Scientist: The target is phosphohistidine phosphatase from Candidatus Marinarcus aquaticus.

Target sequence: MMLELFLIRHAKSSWKDLTLDDFERPLNKRGKYSALFMSEKLLKKAAIPDMILCSPAKRAKATSKPFCKTLKVSNIHFDPLIYEASMHDLYTMIKQISPSHKKVFLIGHNPELNALAYELVQHQENIPTCGIVHIQFHTQLWENVTQECAKKVNFYFPKQYNDFFDYF

Starting minibinder sequence: DDDDDDDYIDNPLAYLRRVLRKIIKAEVAIEREARSRRFDPETYGMLLRDYAYLVGVYNRALARYLYDLAR

The predicted pose of the binder on its target:
């Protein structure tokens, strides 16, 4: 039996209002569309999580909404530690996930998502906004996840798909 | 275009400050683990890699920022 982790970078944010605190920056129009688009791609793959861990930053919360709606997931937790995390903070958080959750989405920020993907599965490519790194761990307990039992299943991002551009 | 890549592009100083805060936090975590009576070499190694990665991110962004100002 395997555990699955989807590392998801929040969708594209707006810089229209430079007076906003970073925590309060919203998604731009492209970002709102990207989140819906990618949630539908995950639905087609039957990638339905047992739990979503999400940064409480406005842009990450907004990214999570289409994922929750499209995938019919109500088990979402907003953890402020994700907003200020380094890679090690995220790694520690993942090890604390209950073993009752087998498929987990983590919606967060760069550069720490890039670093975590590199640490766990040697993923060197930048994770663009609304990009998703799908990782499987060959273990039954989150406390036992390490790079040694990790495998990258796939890497998805909006610009990878030709039909993403149909809406511009 | 890769506006996707970056909080840096639109507000480089805010980006640099955010990364610097993470670096300082990482230094504290390294010091705490180094002095721990329950020292864990695996944890210590990961903390060092985390720190080194963040320093690399900061230095590249700072160099880019300074180069752009000089133009």
């Amino acid at each position: 039996m395997m555990l699955e982790l989807f590392l998801i970078r929040h969708a594209k944010s707006s810089w229209k209002d430079l007076t906003l605190d970073d925590f309060e920056r919203p998604l731009n129009k492209r970002g709102k569309y990207s989140a819906l688009f990618m949630s539908e791609k995950l639905l087609k793959k039957a990638a339905i999580p047992d739990m979503i861990l999400c940064s409480p930053a406005k842009r990450a919360k907004a990214t999570s909404k289409p994922f929750c709606k499209t995938l019919k997931v109500s088990n979402i937790h907003f953890d402020p530690l994700i907003y200020e995390a380094s890679m090690h903070d995220l790694y520690t958080m993942i090890k604390q996930i209950s073993p009752s959750h087998k498929k987990v989405f983590l919606i967060g920020h760069n550069p720490e998502l890039n670093a975590l993907a590199y640490e766990l599965v040697q993923h060197q490519e930048n994770i663009p906004t609304c990009g998703i790194v799908h990782i499987q761990f060959h273990t039954q307990l989150w406390e036992n996840v390490t790079q040694e039992c990790a495998k990258k299943v796939n890497f998805y991002f909006p610009k990878q798909y030709n039909d993403f551009f149909d809406y511009f | 275009d890769d506006d996707d890549d970056d909080d840096y592009i639109d507000n480089p100083l805010a980006y640099l400050r955010r990364v610097l805060r993470k670096i300082i936090k990482a230094e504290v975590a390294i010091e705490r683990e180094a002095r721990s009576r329950r020292f864990d070499p695996e944890t210590y190694g990961m903390l060092l890699r985390d720190y080194a990665y963040l320093v690399g991110v900061y230095n590249r962004a700072l160099a880019r920022y300074l180069y752009d100002l000089a133009r």

Every structure and binding effect here is a computer prediction rather than a measurement.

What does R49L, in the binder's third helix, do?

Colleague: It is predicted to weaken binding. Arg49 forms a salt bridge with the target's Glu119, whereas the shorter, uncharged leucine only grazes that residue. Binder Met46 also loses its packing against Glu119. The missing charge pair is a likely cause, and the starting design stays.

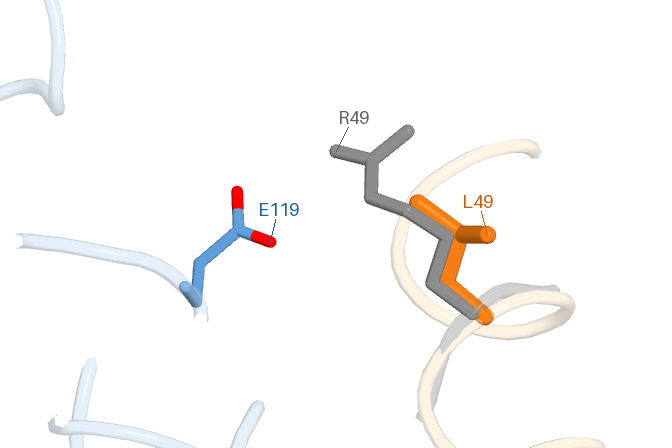
R49L beside target Glu119, with the old side chain in gray, the new one in orange and target residues in blue. In every panel, a dashed line is a polar contact in that particular model; only those that persist from model to model count as bonds in the text.

Scientist: What about M46L, a turn earlier in that helix?

Colleague: This mutant ranks better and becomes the best design so far. Leucine sits against the same target residues as methionine: Met87, His88, Tyr91 and Glu119. Binder Tyr53 also gains contact with target Asn114. Leucine is less flexible, so it may settle into this patch more readily.

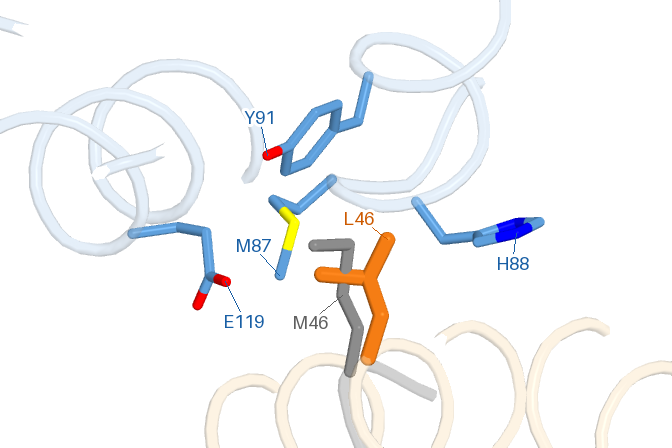
M46L among target Met87, His88, Tyr91 and Glu119.

Scientist: With Leu46 in place, how do F39Y and E42A fare together?

Colleague: They rank about the same, so neither is kept. Binder position 39, in a loop, has no lasting target contact with either ring. Glu42, in the third helix, only brushes target Thr146, so alanine has little to give up.

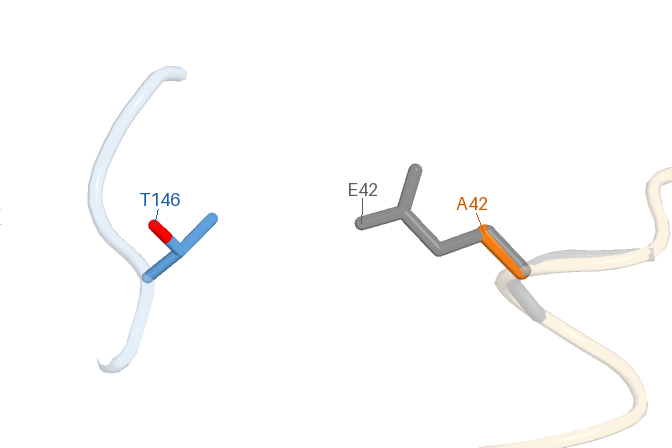
E42A near target Thr146.

Scientist: And D7W, in the first helix?

Colleague: Predicted binding is essentially unchanged, and Asp7 stays. The aspartate has just a glancing contact with target Arg9, and tryptophan, for all its surface, finds no steady partner.

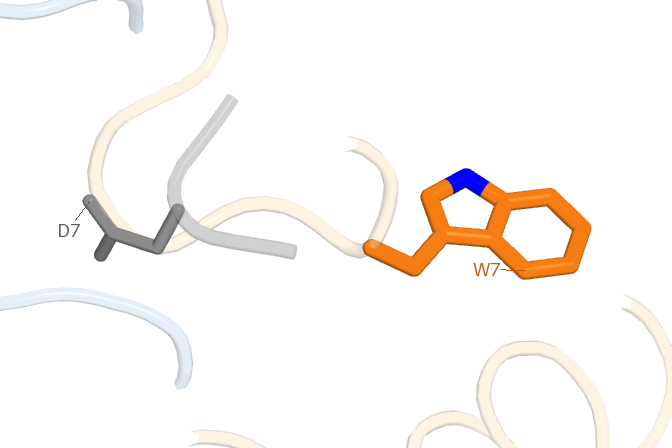
D7W, with the old binder laid onto the new pose.

Scientist: What happens with D10E, in the same helix?

Colleague: It ranks level with the best design so far and is set aside. Asp10 makes a salt bridge to target Lys12, and both hydrogen-bonds to and rests against target Trp15. The longer glutamate keeps only the packing. Binder Tyr53 picks up target Tyr118, which might offset the loss.

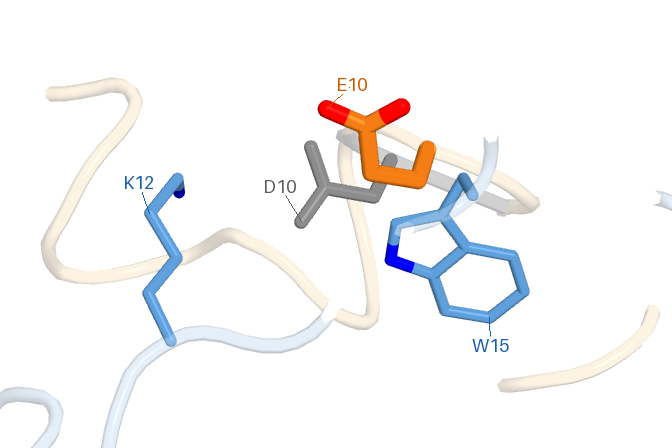
D10E with target Lys12 and Trp15.

Scientist: Suppose K22E, in the second helix, is combined with R49L?

Colleague: That gives a large predicted loss, and both are dropped. Lys22 hydrogen-bonds to the backbone of target Ala85 and pairs with Glu112, while binder Arg49 pairs with target Glu119. The mutant cannot be placed reliably on the target, so its contacts are unknown. A glutamate facing Glu112 could be repelled, but R49L is already unfavorable alone, so the blame may be shared.

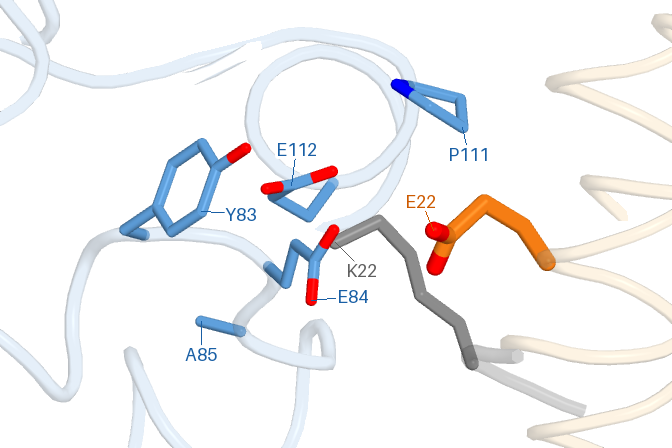
K22E with target Tyr83, Glu84, Ala85, Pro111 and Glu112.

Scientist: How about K22T with D4Y, in the binder's opening loop?

Colleague: There is no clear predicted change, so neither carries forward. Threonine trades the lysine's polar contacts for packing against target Pro111, and Tyr4 skims target Asn126 where Asp4 has no stable partner. The binder also shifts, with its Asp5 and Asp6 gaining polar contacts while its Asp50 loses some. That rearrangement may compensate for the missing lysine.

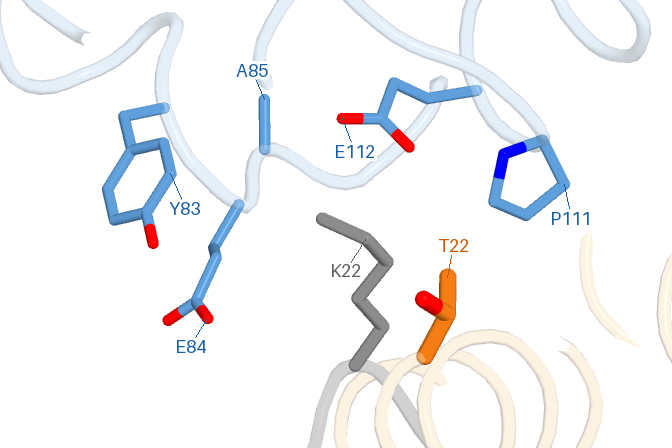
K22T near target Glu84, Ala85, Pro111 and Glu112.

Scientist: What do L46Y and Y53K do together in the third helix?

Colleague: They are expected to reduce affinity sharply and are discarded. Leu46 fits against target Met87, His88, Tyr91 and Glu119, and binder Tyr53 lies on target Asn114 and Ala115. No dependable binding arrangement emerges for the mutant. Extra bulk at one site and a charge replacing a ring at the other could both spoil packing, but this pair cannot separate them.

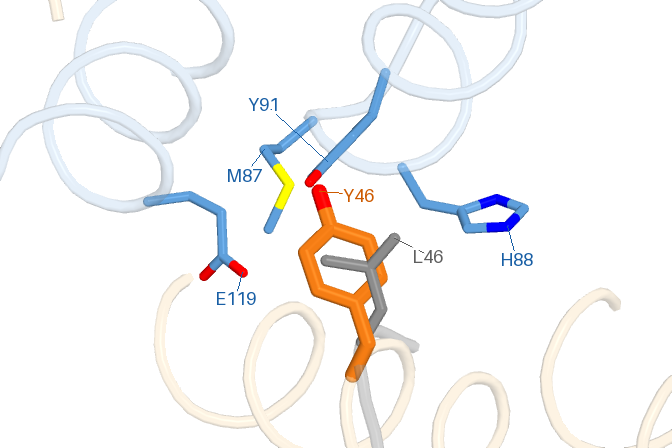
L46Y laid onto the earlier design's pose, with target Met87, His88, Tyr91 and Glu119.

Scientist: And a charge reversal in the second helix, K25E?

Colleague: The ranking hardly moves, and Lys25 stays. Its salt bridge to target Asp89 disappears, and glutamate finds no replacement. Binder Asp50 loses hydrogen bonds too, while binder Tyr53 and Leu54 gain packing on target Tyr118 and Pro111, respectively. This bridge appears dispensable here.

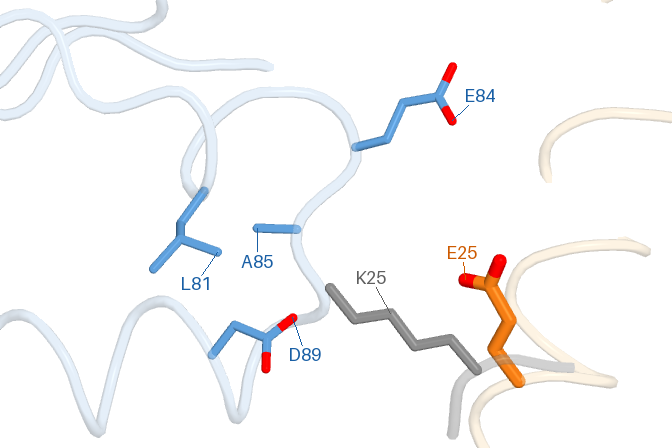
K25E with target Leu81, Glu84, Ala85 and Asp89.

Scientist: What comes of D3Q, in the opening loop?

Colleague: It brings a predicted gain, so Gln3 joins Leu46 in the best design so far. The residue itself merely exchanges a faint contact with target Lys12 for faint ones with Glu125 and Asn126. Nearby, binder Asp5 gains a salt bridge to target Arg9 and a hydrogen bond to Asn110, and binder Asp6 bonds to the backbone of target Thr129. Binder Asp50 loses contacts with target Ser86 and His88. The benefit may be indirect, although the same changes accompany D4Y with K22T without a gain, so they don't fully explain it.

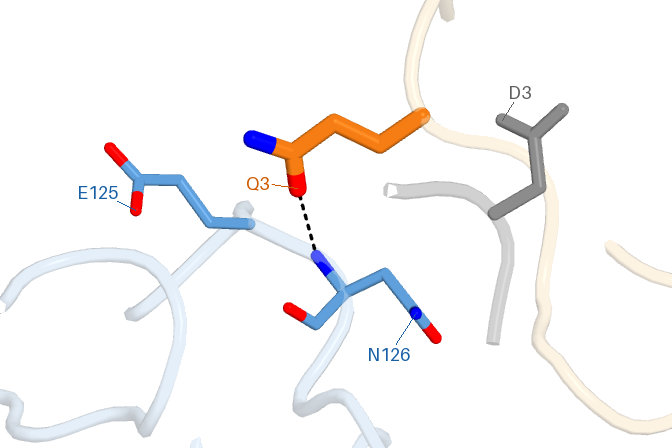
D3Q near target Glu125 and Asn126, with the old binder laid onto the new pose.

Scientist: How does E42D compare with that design?

Colleague: About equally, and it isn't adopted. Neither acid at this third-helix position holds a target contact, so shortening the side chain plausibly matters little.

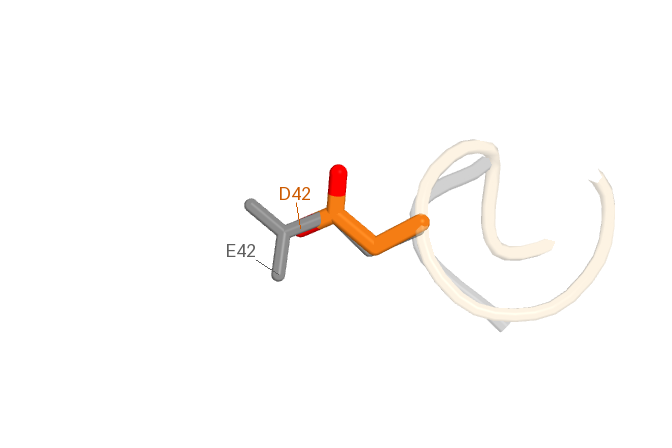
E42D, with no target residue close enough to be drawn.

Scientist: What about K22L on its own?

Colleague: Binding is predicted to weaken, so lysine remains. Lys22 now forms salt bridges with target Glu84 and Glu112 and hydrogen-bonds to the backbone of Glu84 and Ala85. Leucine touches target Glu84 and Pro111 but can make none of those bonds. Binder Asp5 and Asp6 also lose hydrogen bonds, which they gain in the threonine double mutant. That difference may help explain why losing lysine is tolerated there.

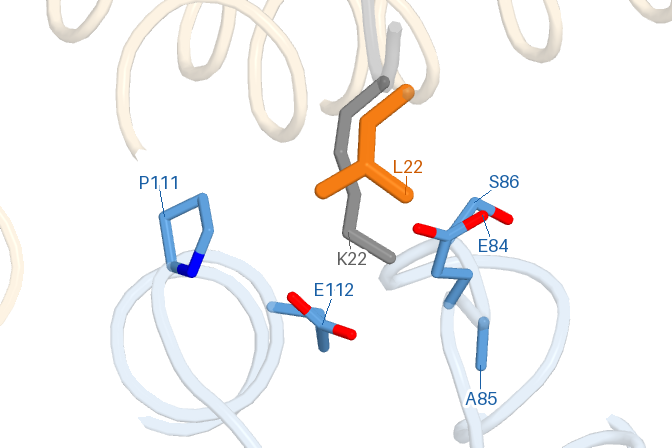
K22L with target Glu84, Ala85, Ser86, Pro111 and Glu112.

Scientist: And D4M with D7M, near the binder's N-terminus?

Colleague: The pair is expected to enhance affinity, and both enter the best design so far. Position 7 gives up a salt bridge that Asp7 now has with target Arg9, and Met7 lies against target Trp15. Position 4 goes from grazing target Asn126 to no steady contact. Binder Asp5 gains contacts with that asparagine, and binder Arg18 with target Pro111. Flexible methionine may fit against Trp15 in a way the earlier tryptophan does not, but neither swap is tested alone.

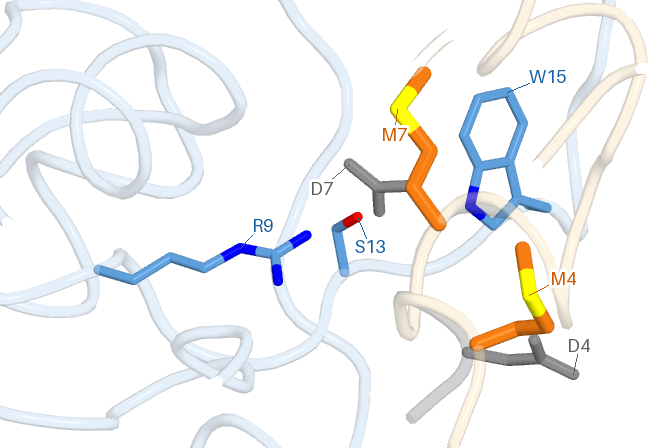
D7M and D4M with target Arg9, Ser13 and Trp15.

Scientist: What does K22R do on that background?

Colleague: It is predicted to be neutral, and Lys22 is retained. Arginine keeps the salt bridge to target Glu112, the backbone bond to Ala85 and the packing on Pro111, though it only rests against Glu84. Either positive side chain seems to suit this acidic patch.

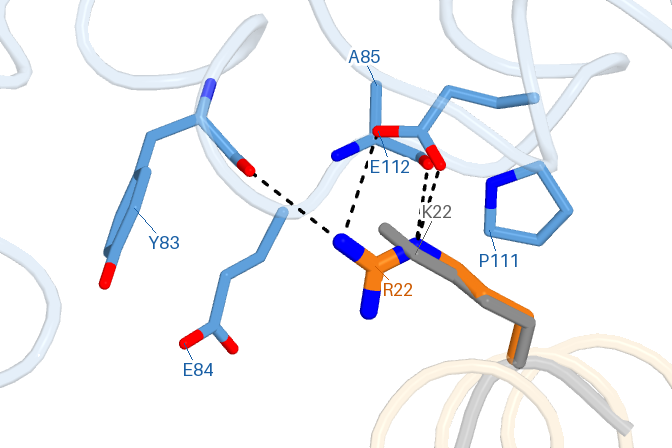
K22R beside target Glu84, Ala85, Pro111 and Glu112.

Scientist: How does D50S, in the third helix, turn out?

Colleague: It ranks worse and is left out. Aspartate and serine both sit against target Met87, while binder Lys25 loses its packing on target Ser86. These contacts don't offer a clear explanation.

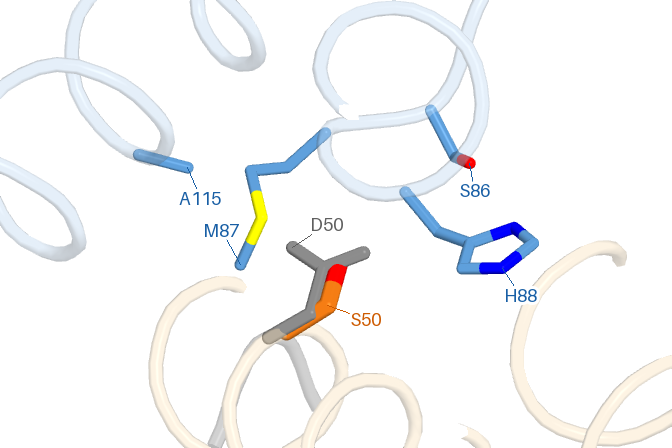
D50S with target Ser86, Met87, His88 and Ala115.

Scientist: And D50L at the same position?

Colleague: The predicted loss is large, so Asp50 stays. Leucine still meets target Met87, but binder Lys25 loses target Ser86 and Asp89, and binder Tyr53 loses target Tyr118, despite some new packing elsewhere. Since serine also falls short, aspartate's shape or charge may help seat the helices.

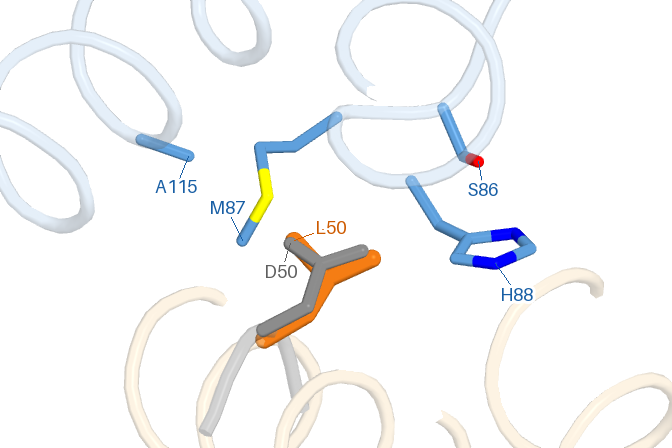
D50L near target Ser86, Met87, His88 and Ala115.

Scientist: What about D10W in the first helix with R18L in the second?

Colleague: Together they are predicted to weaken binding greatly, and neither is kept. Binder Arg18, although close to the target's like-charged Arg59, pairs with target Glu112, bonds to the Asn110 backbone and rests on Pro111. Leucine holds none of these. Binder Trp10 lies against the target's Trp15 and Leu18 but lacks the aspartate's salt bridge to target Lys12, and the binder shifts. Losing either charge pair could contribute.

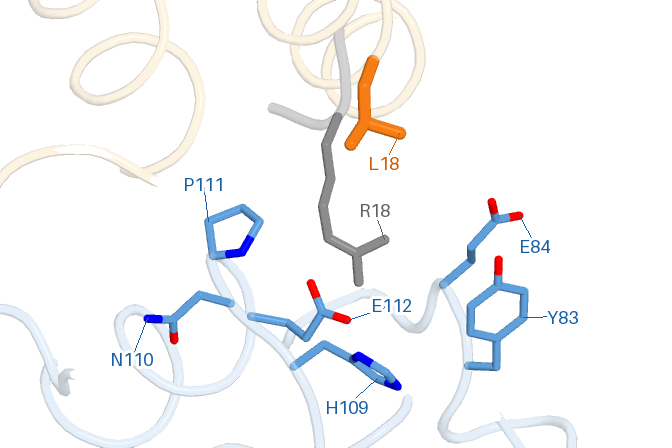
R18L with target His109, Asn110, Pro111 and Glu112.

Scientist: What does L46Y do by itself?

Colleague: It ranks far worse, so Leu46 remains. Tyrosine keeps contact with target Tyr91 and Glu119 but loses Met87 and His88, and binder Asp5, Arg18 and Lys25 lose contacts as well. A site that accommodates methionine and favors leucine probably fits a rigid, polar-tipped ring poorly. This swap could account for the earlier loss with Y53K, leaving that lysine's effect unknown.

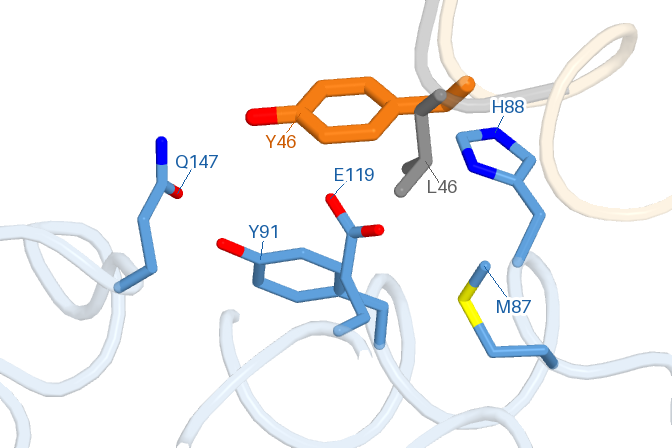
L46Y with target Met87, His88, Tyr91, Glu119 and Gln147.

Scientist: And R18Y together with R49M?

Colleague: They are expected to reduce affinity, and both arginines stay. Tyr18 keeps the backbone bond to target Asn110 and reaches target Asp22, but loses Glu112 and Pro111. Met49 only skims target His88, with no bridge to Glu119. Each swap removes a positive partner for a target acid, a plausible cause, though their shares are unresolved.

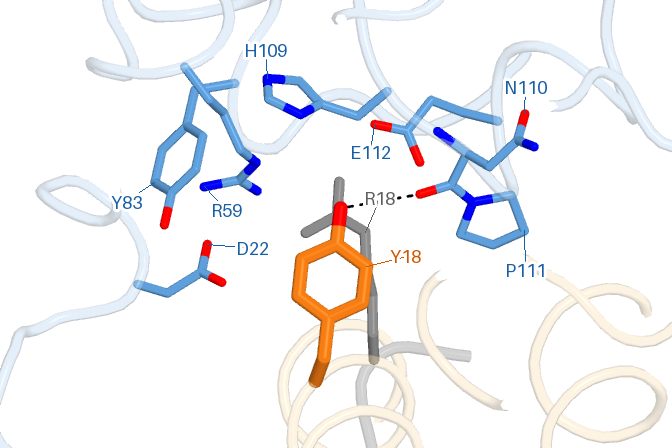
R18Y with target Asp22, Arg59, Asn110, Pro111 and Glu112.

Scientist: Which design comes out best overall?

Colleague: The one carrying D3Q, D4M, D7M and M46L. It ranks far better than the start, and its interface is predicted with confidence.

Its sequence: DDQMDDMYIDNPLAYLRRVLRKIIKAEVAIEREARSRRFDPETYGLLLRDYAYLVGVYNRALARYLYDLAR

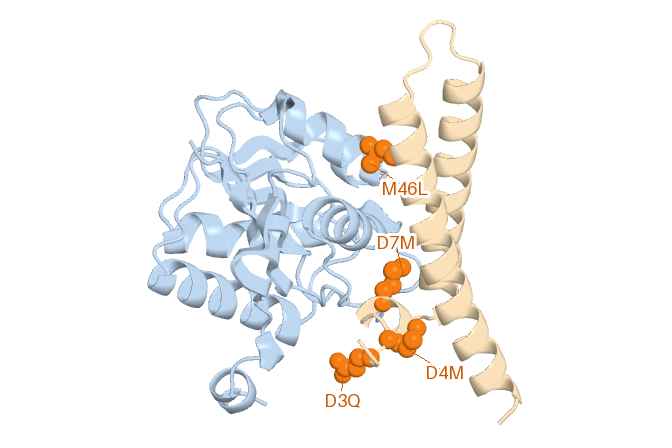
The whole final complex, with the target pale blue, the binder pale orange and side chains that differ from the start as orange spheres.

Scientist: So what does this target want from a binder?

Colleague: The predictions favor well-fitted packing bordered by complementary charges. Binder position 46 does best with leucine against target Met87, His88 and Tyr91. Nearby, binder Tyr53 covers target Asn114, Ala115 and Tyr118, though its contribution is not isolated. Position 50 prefers aspartate to serine or leucine, for unclear reasons.

Positive side chains are favored opposite the target's acids: lysine or arginine at binder position 22 for Glu84 and Glu112, and arginine at 49 for Glu119. Arginine at 18 probably helps too, on the evidence of paired swaps. The salt bridge from binder Lys25 seems less important.

Near the binder's N-terminus, the predictions favor replacing some aspartates, with glutamine at 3 and methionines jointly at 4 and 7, the latter against target Trp15. Binder Asp5, Asp6 and Asp10 remain as partners for target Arg9, Thr129 and Lys12, respectively. The swaps at binder positions 39 and 42 make little difference. The changes to avoid most are tyrosine at 46, leucine at 50, and combinations that strip away the positive charges facing the target's glutamates.